# Designing a nanobody against an Xcc1710-like protein

The target is an Xcc1710-like domain-containing protein from Gammaproteobacteria.

Target sequence: MKFSADLIDSPYLITAYEAGRIRLGEETLEHNLLLMPERLREPWPVQAIGELTPEMLEQFIAHRPDVVLFGTGAQQQFPPPALFAPLMKAGIGHEVMSTAAACRTYNILMGEGRPVLAALIL

Starting nanobody, numbered sequentially along the chain: QVQLQESGGGLVQAGGSLRLSCAASGGDFSIIIMGWFRQAPGKEREFVAASSWSTGRTYYADSVRGRFTISRDNAKNTVYLEMNSLKPEDTAVYYCAALADLSSSSDTYKLKAFWGQGTQVTVSS

Backbone model:
């Protein structure tokens, strides 16, 4: 059962977040992050949501998420809707929110066994 | 700080029923998911059932599906496990577990797992 002790102890579970810092299981990271349950856990070299281009988002398609969560930092920001065109064409949902909210949403979706991709600016 | 208190364990004959309760208390927290694991002597701990506060969904191990029912009382931060058609194989210590949000503000996030001390369930043949 995927929703078992493995979920509670998973190294892909976000266990803490504050501005500039995130904890996955017992490991603390201080860089922006791309995160996907059991598939993806790597630095994201983006400093601000305003740097994103549709071409950059197209790269997420290869990971085959059903939804992408964008954590825009301490406060929610609203990028132009045209940015998300590649995801919409691929049938991939997206949500934009503060990073703290994205952490909560990511953990819920992970617990449901969904292939969520979190793109987080810390 | 956050403590889980199980109750309702005991001795029952095969075919009987028991109802376990687990209440979370102690400080400011919001339950994300809460449920039950069990461990028989010499065995690894195994998942039994869970209820998600966030989605409303319930989850069951195949070995208990159809016999056990999990429910919750959100106001009391309490989860219940109704165990019917009990078998000797259900004999174990049942542990309550919860994932709770301990965040102090909307700008932070802190999640922690909590475990109860366990309650013995013994099913005699």
């Amino acid at each position: 059962m995927k929703f078992s002790a493995d979920l509670i102890d998973s190294p892909y579970l976000i266990t803490a977040y504050e501005a500039g810092r995130i904890r996955l299981g017992e490991e603390t990271l201080e860089h922006n992050l791309l995160l996907m349950p059991e598939r993806l856990r790597e630095p994201w070299p983006v400093q601000a949501i305003g740097e994103l281009t549709p071409e950059m988002l197209e790269q997420f398609i290869a990971h085959r998420p059903d939804v992408v969560l964008f954590g825009t930092g301490a406060q929610q920001q609203f990028p132009p809707p045209a940015l998300f065109a590649p995801l919409m064409k691929a049938g991939i949902g997206h949500e934009v929110m503060s990073t703290a909210a994205a952490c909560r949403t990511y953990n819920i979706l992970m617990g449901e066994g969904r292939p969520v991709l979190a793109a987080l600016i810390l | 700080q956050v403590q889980l208190q199980e109750s309702g364990g005991g001795l029952v004959q095969a075919g009987g029923s028991l109802r376990l309760s687990c209440a979370a208390s102690g400080g400011d927290f919001s339950i994300i998911i809460m449920g039950w694991f069990r461990q028989a002597p010499g065995k690894e701990r195994e998942f039994v059932a869970a209820s998600s506060w966030s989605t409303g969904r319930t989850y069951y191990a195949d070995s208990v599906r159809g016999r056990f029912t999990i429910s919750r009382d959100n106001a009391k931060n309490t989860v219940y496990l109704e165990m019917n058609s009990l078998k000797p194989e259900d004999t174990a210590v049942y542990y309550c577990a919860a994932l709770a949000d301990l965040s102090s503000s909307s700008d932070t996030y802190k999640l922690k797992a909590f475990w109860g001390q366990g309650t013995q369930v013994t099913v005699s043949s």

Every structure here, and every verdict on binding, is computed rather than measured.

## Tyrosine 59 to asparagine, aspartate 107 to tyrosine, leucine 111 to lysine

Problem: Imagine the starting nanobody with these three substitutions. How would its affinity compare?

Solution: Predicted affinity is far lower, and no reliable pose emerges. Binder Tyr59 and Asp107 originally just graze the target, whereas Leu111 packs against target Leu13 and Thr15. A charged lysine may suit that patch poorly, though its effect is not isolated. The starting nanobody remains the working design.

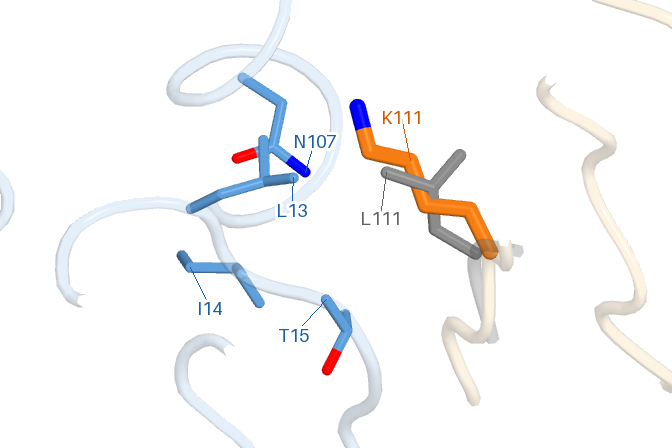
Leucine 111 to lysine near target Leu13 and Thr15, with the old side chain gray, the new one orange and target residues blue. The close-ups each come from a single predicted structure, whose polar contacts are dashed; the text goes by what most predictions agree on, which may be fewer bonds.

## Leucine 99 to tryptophan

Problem: Does tryptophan at this CDR3 position improve binding?

Solution: No, predicted binding worsens, so Leu99 stays. Leucine rests on target Ile8, and tryptophan also reaches Leu7. Elsewhere, binder Arg57 gains a hydrogen bond to the backbone of target Glu112, while binder Ser54 leaves target Ile108. The bulky ring may shift the overall fit.

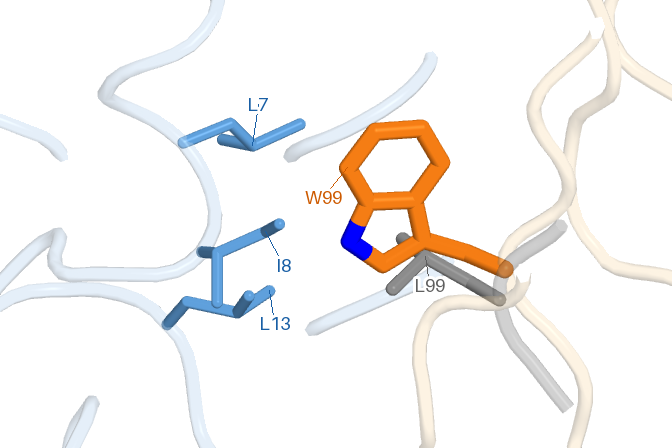
Leucine 99 to tryptophan beside target Leu7, Ile8 and Leu13.

## Leucine 99 to isoleucine, tyrosine 109 to aspartate, lysine 110 to arginine

Problem: Is this CDR3 candidate worse at binding than the working design?

Solution: Yes, it is predicted to be far worse and is dropped, with no dependable pose. Binder Tyr109 normally nestles against target Ile14, Cys103 and Arg104 and hydrogen-bonds to Asn107. A short, charged aspartate probably cannot fill that role, although the other substitutions may contribute.

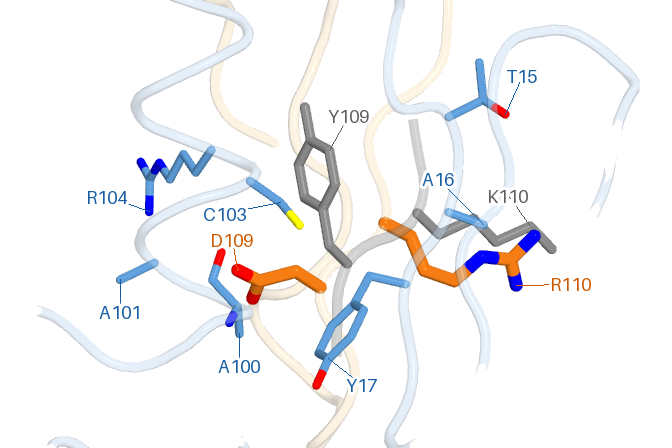
Tyrosine 109 to aspartate and lysine 110 to arginine near target Thr15, Tyr17, Cys103 and Arg104.

## Tyrosine 109 to tryptophan

Problem: Does tryptophan here undermine what the working design does well?

Solution: Yes, modelled binding falls sharply, and tyrosine stays. The complex is too uncertain to read new contacts from. Plausibly, the larger ring cannot fit among target Ile14, Cys103 and Arg104 while reproducing tyrosine's bond to Asn107.

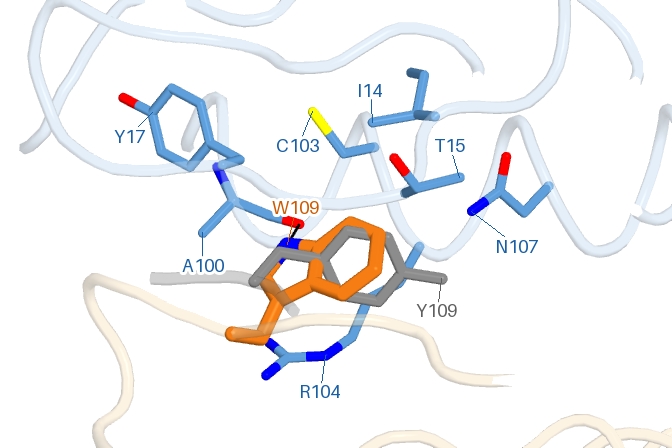
Tyrosine 109 to tryptophan among target Ile14, Cys103, Arg104 and Asn107.

## Tyrosine 109 to asparagine

Problem: Suppose the only change is asparagine at 109. How would affinity compare?

Solution: It is predicted to be much lower, again without a trustworthy pose, so the candidate is discarded. Asparagine can form hydrogen bonds, but probably lacks both the reach to target Asn107 and the ring's packing surface.

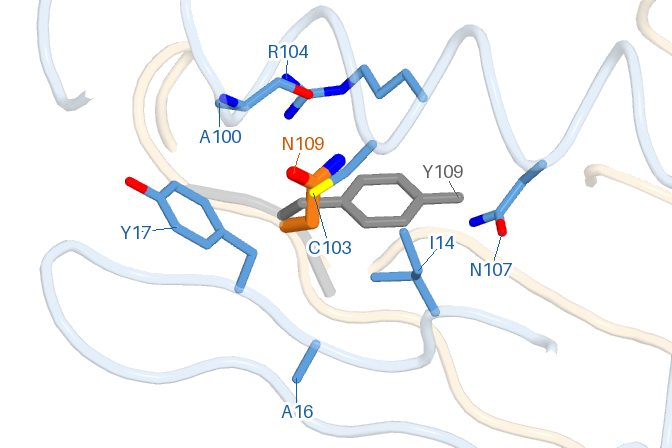
Tyrosine 109 to asparagine among target Ile14, Cys103, Arg104 and Asn107.

## Tyrosine 59 to glycine

Problem: Does glycine at this CDR2 position improve binding?

Solution: Yes, predicted binding improves, and this becomes the working design. Tyr59 only brushes target Gly111 and Glu112, and glycine makes no lasting contact. The gains appear elsewhere: binder Ile32 replaces Ser54 against target Ile108, Ser54 hydrogen-bonds to target Glu112, and binder Leu99 reaches target Leu13. Removing the ring may let this version of the nanobody settle differently.

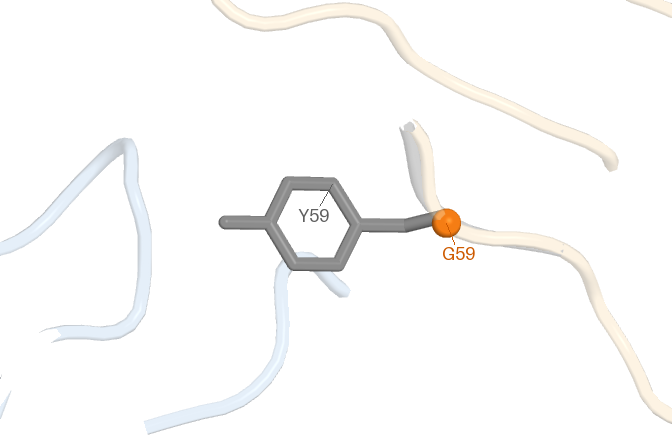
Tyrosine 59 to glycine, with the old binder laid onto the new pose.

## Tyrosine 109 to phenylalanine

Problem: Is the phenylalanine candidate a worse binder than the working design?

Solution: Yes, far worse in the prediction, so Tyr109 stays. Phenylalanine preserves the packing and the backbone bond with target Tyr17, and even adds contact with target Thr15 and Ala16. Lacking a hydroxyl, however, it loses the hydrogen bond to target Asn107, which suggests that this bond matters more than the extra packing.

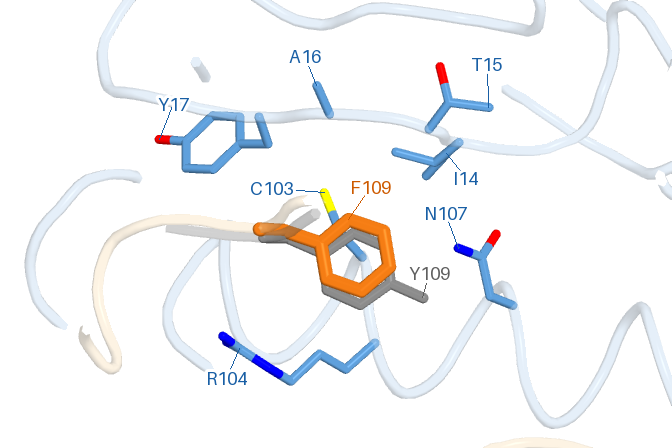
Tyrosine 109 to phenylalanine near target Ile14, Thr15, Ala16 and Asn107.

## Isoleucine 32 to leucine

Problem: Does this CDR1 substitution undermine the working design?

Solution: No, it builds on it with better predicted binding, and is carried forward. Isoleucine packs against target Ile108, while leucine covers both Asn107 and Ile108. Moving the branch point outward seems to fit the same hydrophobic bulk more closely to the target helix.

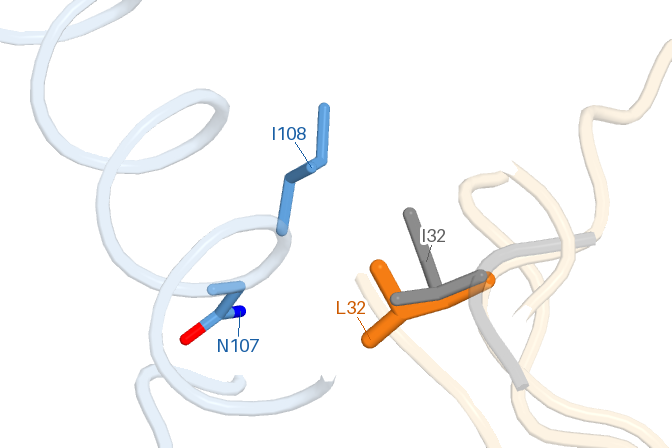
Isoleucine 32 to leucine beside target Asn107 and Ile108.

## Tyrosine 109 to leucine

Problem: Picture the working design with leucine at 109. Where would its affinity stand?

Solution: Computed affinity is lower, and tyrosine is retained. Leucine keeps the contact with target Ile14 and the backbone bond with Tyr17, but loses Cys103, Arg104 and Asn107, hydrogen bond included. The backbones of binder Ser105 and Ser106 gain bonds to target Arg104, perhaps softening the loss, while binder Ile33 and Thr55 each give up a contact.

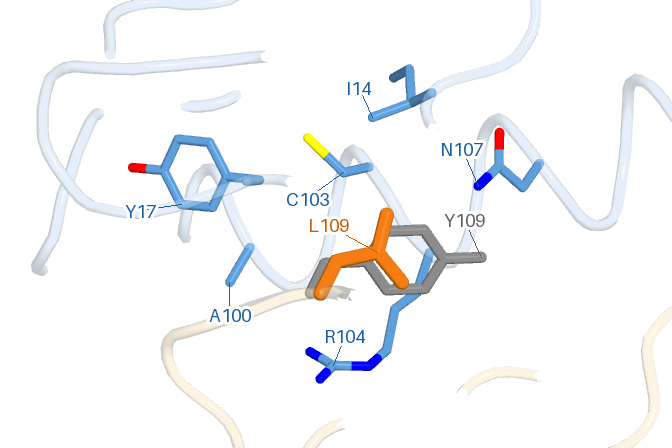
Tyrosine 109 to leucine near target Ile14, Tyr17, Arg104 and Asn107.

## Serine 103 to glutamate

Problem: Does glutamate at this CDR3 position strengthen binding?

Solution: No, binding is expected to weaken, so Ser103 stays. Serine hydrogen-bonds to target Arg104. Glutamate could in principle form a salt bridge there, but bonds only through its backbone. Contacts also shuffle elsewhere, with binder Thr55 losing its backbone bond to target Glu112. The longer side chain may be poorly placed to use its charge.

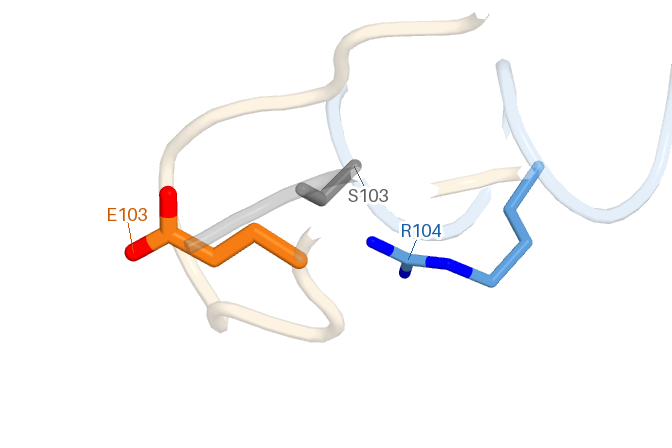
Serine 103 to glutamate beside target Arg104.

## Glycine 59 to phenylalanine

Problem: Does a candidate with phenylalanine at 59 bind less well?

Solution: No, predicted binding is about the same, and the working design keeps Gly59. Glycine merely skims target Phe3, whereas the new ring packs against Phe3 and Glu112. Meanwhile, binder Ile33 loses contact with target Gly111. The added packing brings no clear net benefit.

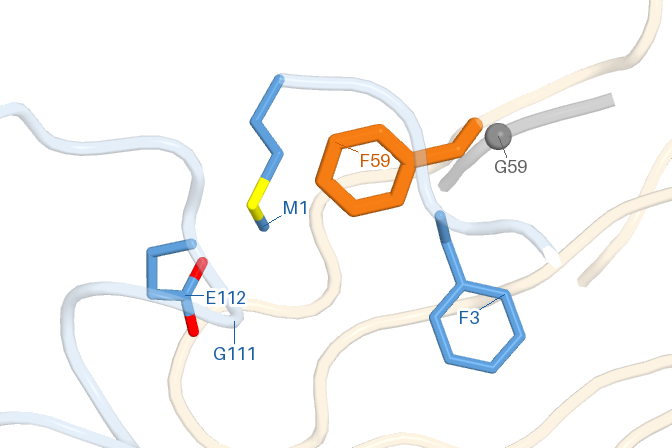
Glycine 59 to phenylalanine near target Phe3, Gly111 and Glu112.

## Isoleucine 33 to leucine, aspartate 101 to tyrosine, serine 106 to arginine

Problem: Do these substitutions undercut the working design?

Solution: Yes, modelled binding is worse, and none is kept. Binder Asp101 forms a salt bridge with target Arg104, which tyrosine trades for packing and a hydrogen bond to target Asn107. Binder Leu33 swaps target Leu7 for Met1, and position 106 stays peripheral. Binder Thr55 and Arg57 also lose bonds to target Glu112. The missing charge pair is a plausible cause, but is not tested alone.

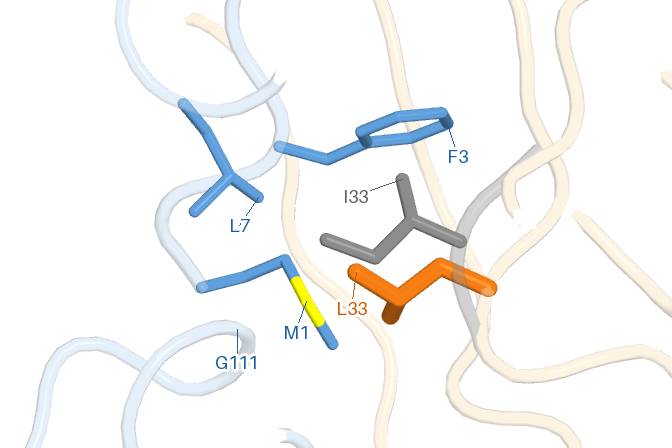
Isoleucine 33 to leucine near target Met1, Phe3, Leu7 and Gly111.

## Serine 52 to threonine, glycine 59 to tyrosine, serine 106 to proline

Problem: Imagine making these three substitutions together. How would affinity compare?

Solution: Predicted affinity is higher, and all three enter the working design. In CDR2, Thr52 keeps serine's hydrogen bond to target Glu112 and adds packing, plausibly through its extra methyl group. The restored Tyr59 now hydrogen-bonds to the backbone of target Gly111, which binder Ile33 no longer contacts. Pro106, like serine, hardly meets target Ala100, but may stiffen CDR3.

No single substitution can take the credit. Since removing Tyr59 helps in an earlier candidate, its value may depend on its neighbours.

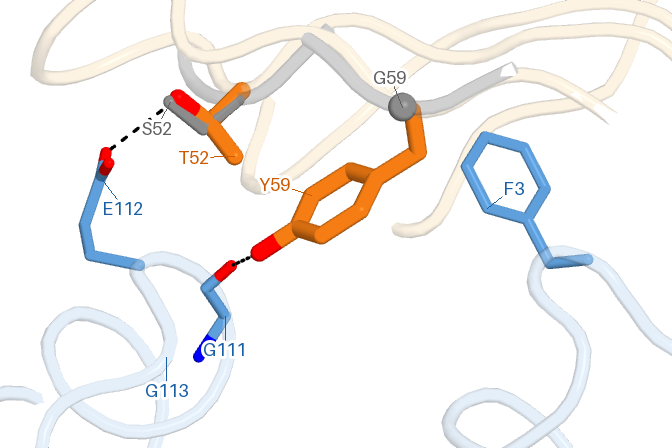
Serine 52 to threonine and glycine 59 to tyrosine near target Phe3, Gly111 and Glu112.

## Leucine 32 to tyrosine

Problem: Does tyrosine at 32 improve binding?

Solution: No, computed binding worsens, so Leu32 stays. Tyrosine reaches target Leu13 and hydrogen-bonds to the backbone of Asn107, but abandons Ile108. Despite some new packing elsewhere, binder Ile33 loses target Phe3 and binder Thr52 loses its hold on target Glu112. The larger residue appears to disturb the neighbouring contacts.

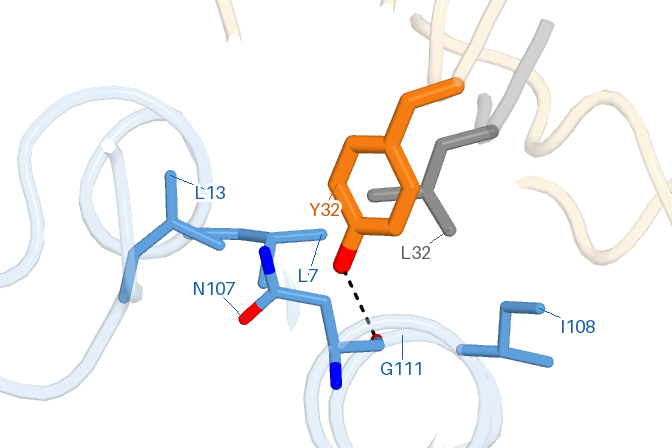
Leucine 32 to tyrosine near target Leu13, Asn107 and Ile108.

## Isoleucine 33 to alanine, threonine 55 to serine, lysine 110 to glutamate

Problem: Is this candidate worse at binding than the working design?

Solution: Yes, it is predicted to be worse and is set aside. Binder Ala33 still touches target Phe3, and position 110 remains marginal. Binder Ser55 rests against target Glu112 without threonine's hydrogen bonds, and framework Phe37 loses target Ile8. Those missing bonds may explain the decline, though the three effects cannot be separated.

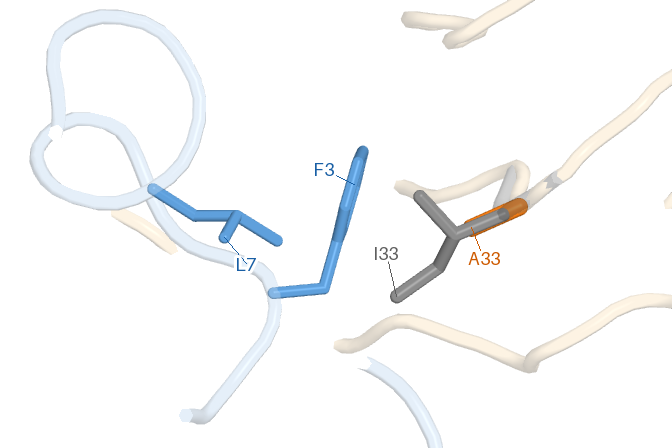
Isoleucine 33 to alanine beside target Phe3 and Leu7.

## The final design

The best design combines isoleucine 32 to leucine, serine 52 to threonine and serine 106 to proline, with position 59 back at its original tyrosine. It is predicted to bind far better than the starting nanobody, with a confidently modelled interface.

Final sequence: QVQLQESGGGLVQAGGSLRLSCAASGGDFSILIMGWFRQAPGKEREFVAASTWSTGRTYYADSVRGRFTISRDNAKNTVYLEMNSLKPEDTAVYYCAALADLSSSPDTYKLKAFWGQGTQVTVSS

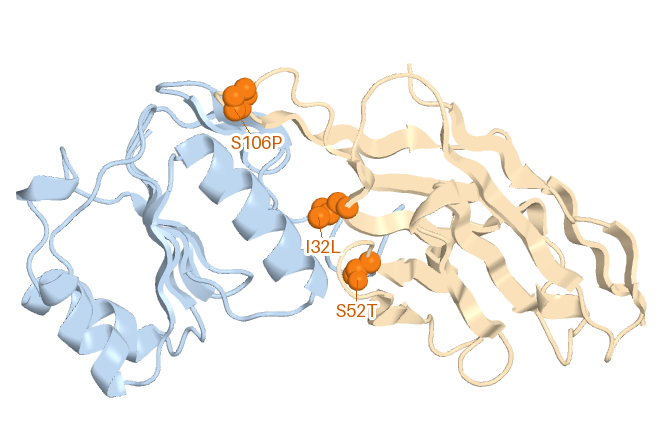
The final complex, with the target pale blue, the binder pale orange and side chains that differ from the start as orange spheres.

## What this target wants

In CDR3, the predictions favor tyrosine at 109, with its ring against target Ile14, Cys103 and Arg104 and its hydroxyl bonded to Asn107. They also favor short polar partners for target Arg104, namely binder Asp101 and Ser103. Binder Leu99 supplies moderate hydrophobic bulk against target Leu7 and Ile8, as binder Leu111 does against target Leu13 and Thr15. Backbone bonds from binder 109 and 111 secure the target strand at Tyr17 and Thr15.

Elsewhere, the favored design places leucine at 32 against the target helix and surrounds target Phe3 with the nonpolar binder residues Ile33, Phe37, Phe47 and Ala50. Binder Thr52, Thr55 and Arg57 hydrogen-bond to target Glu112, while position 59 is more tolerant, accepting glycine or an aromatic ring.

The predictions argue against replacing Tyr109, putting large aromatics at 32 or 99, or lengthening Ser103 to glutamate. More tentatively, they discourage a charge at 111 and the loss of Asp101's salt bridge. Extra contacts tend not to pay when they cost existing hydrogen bonds.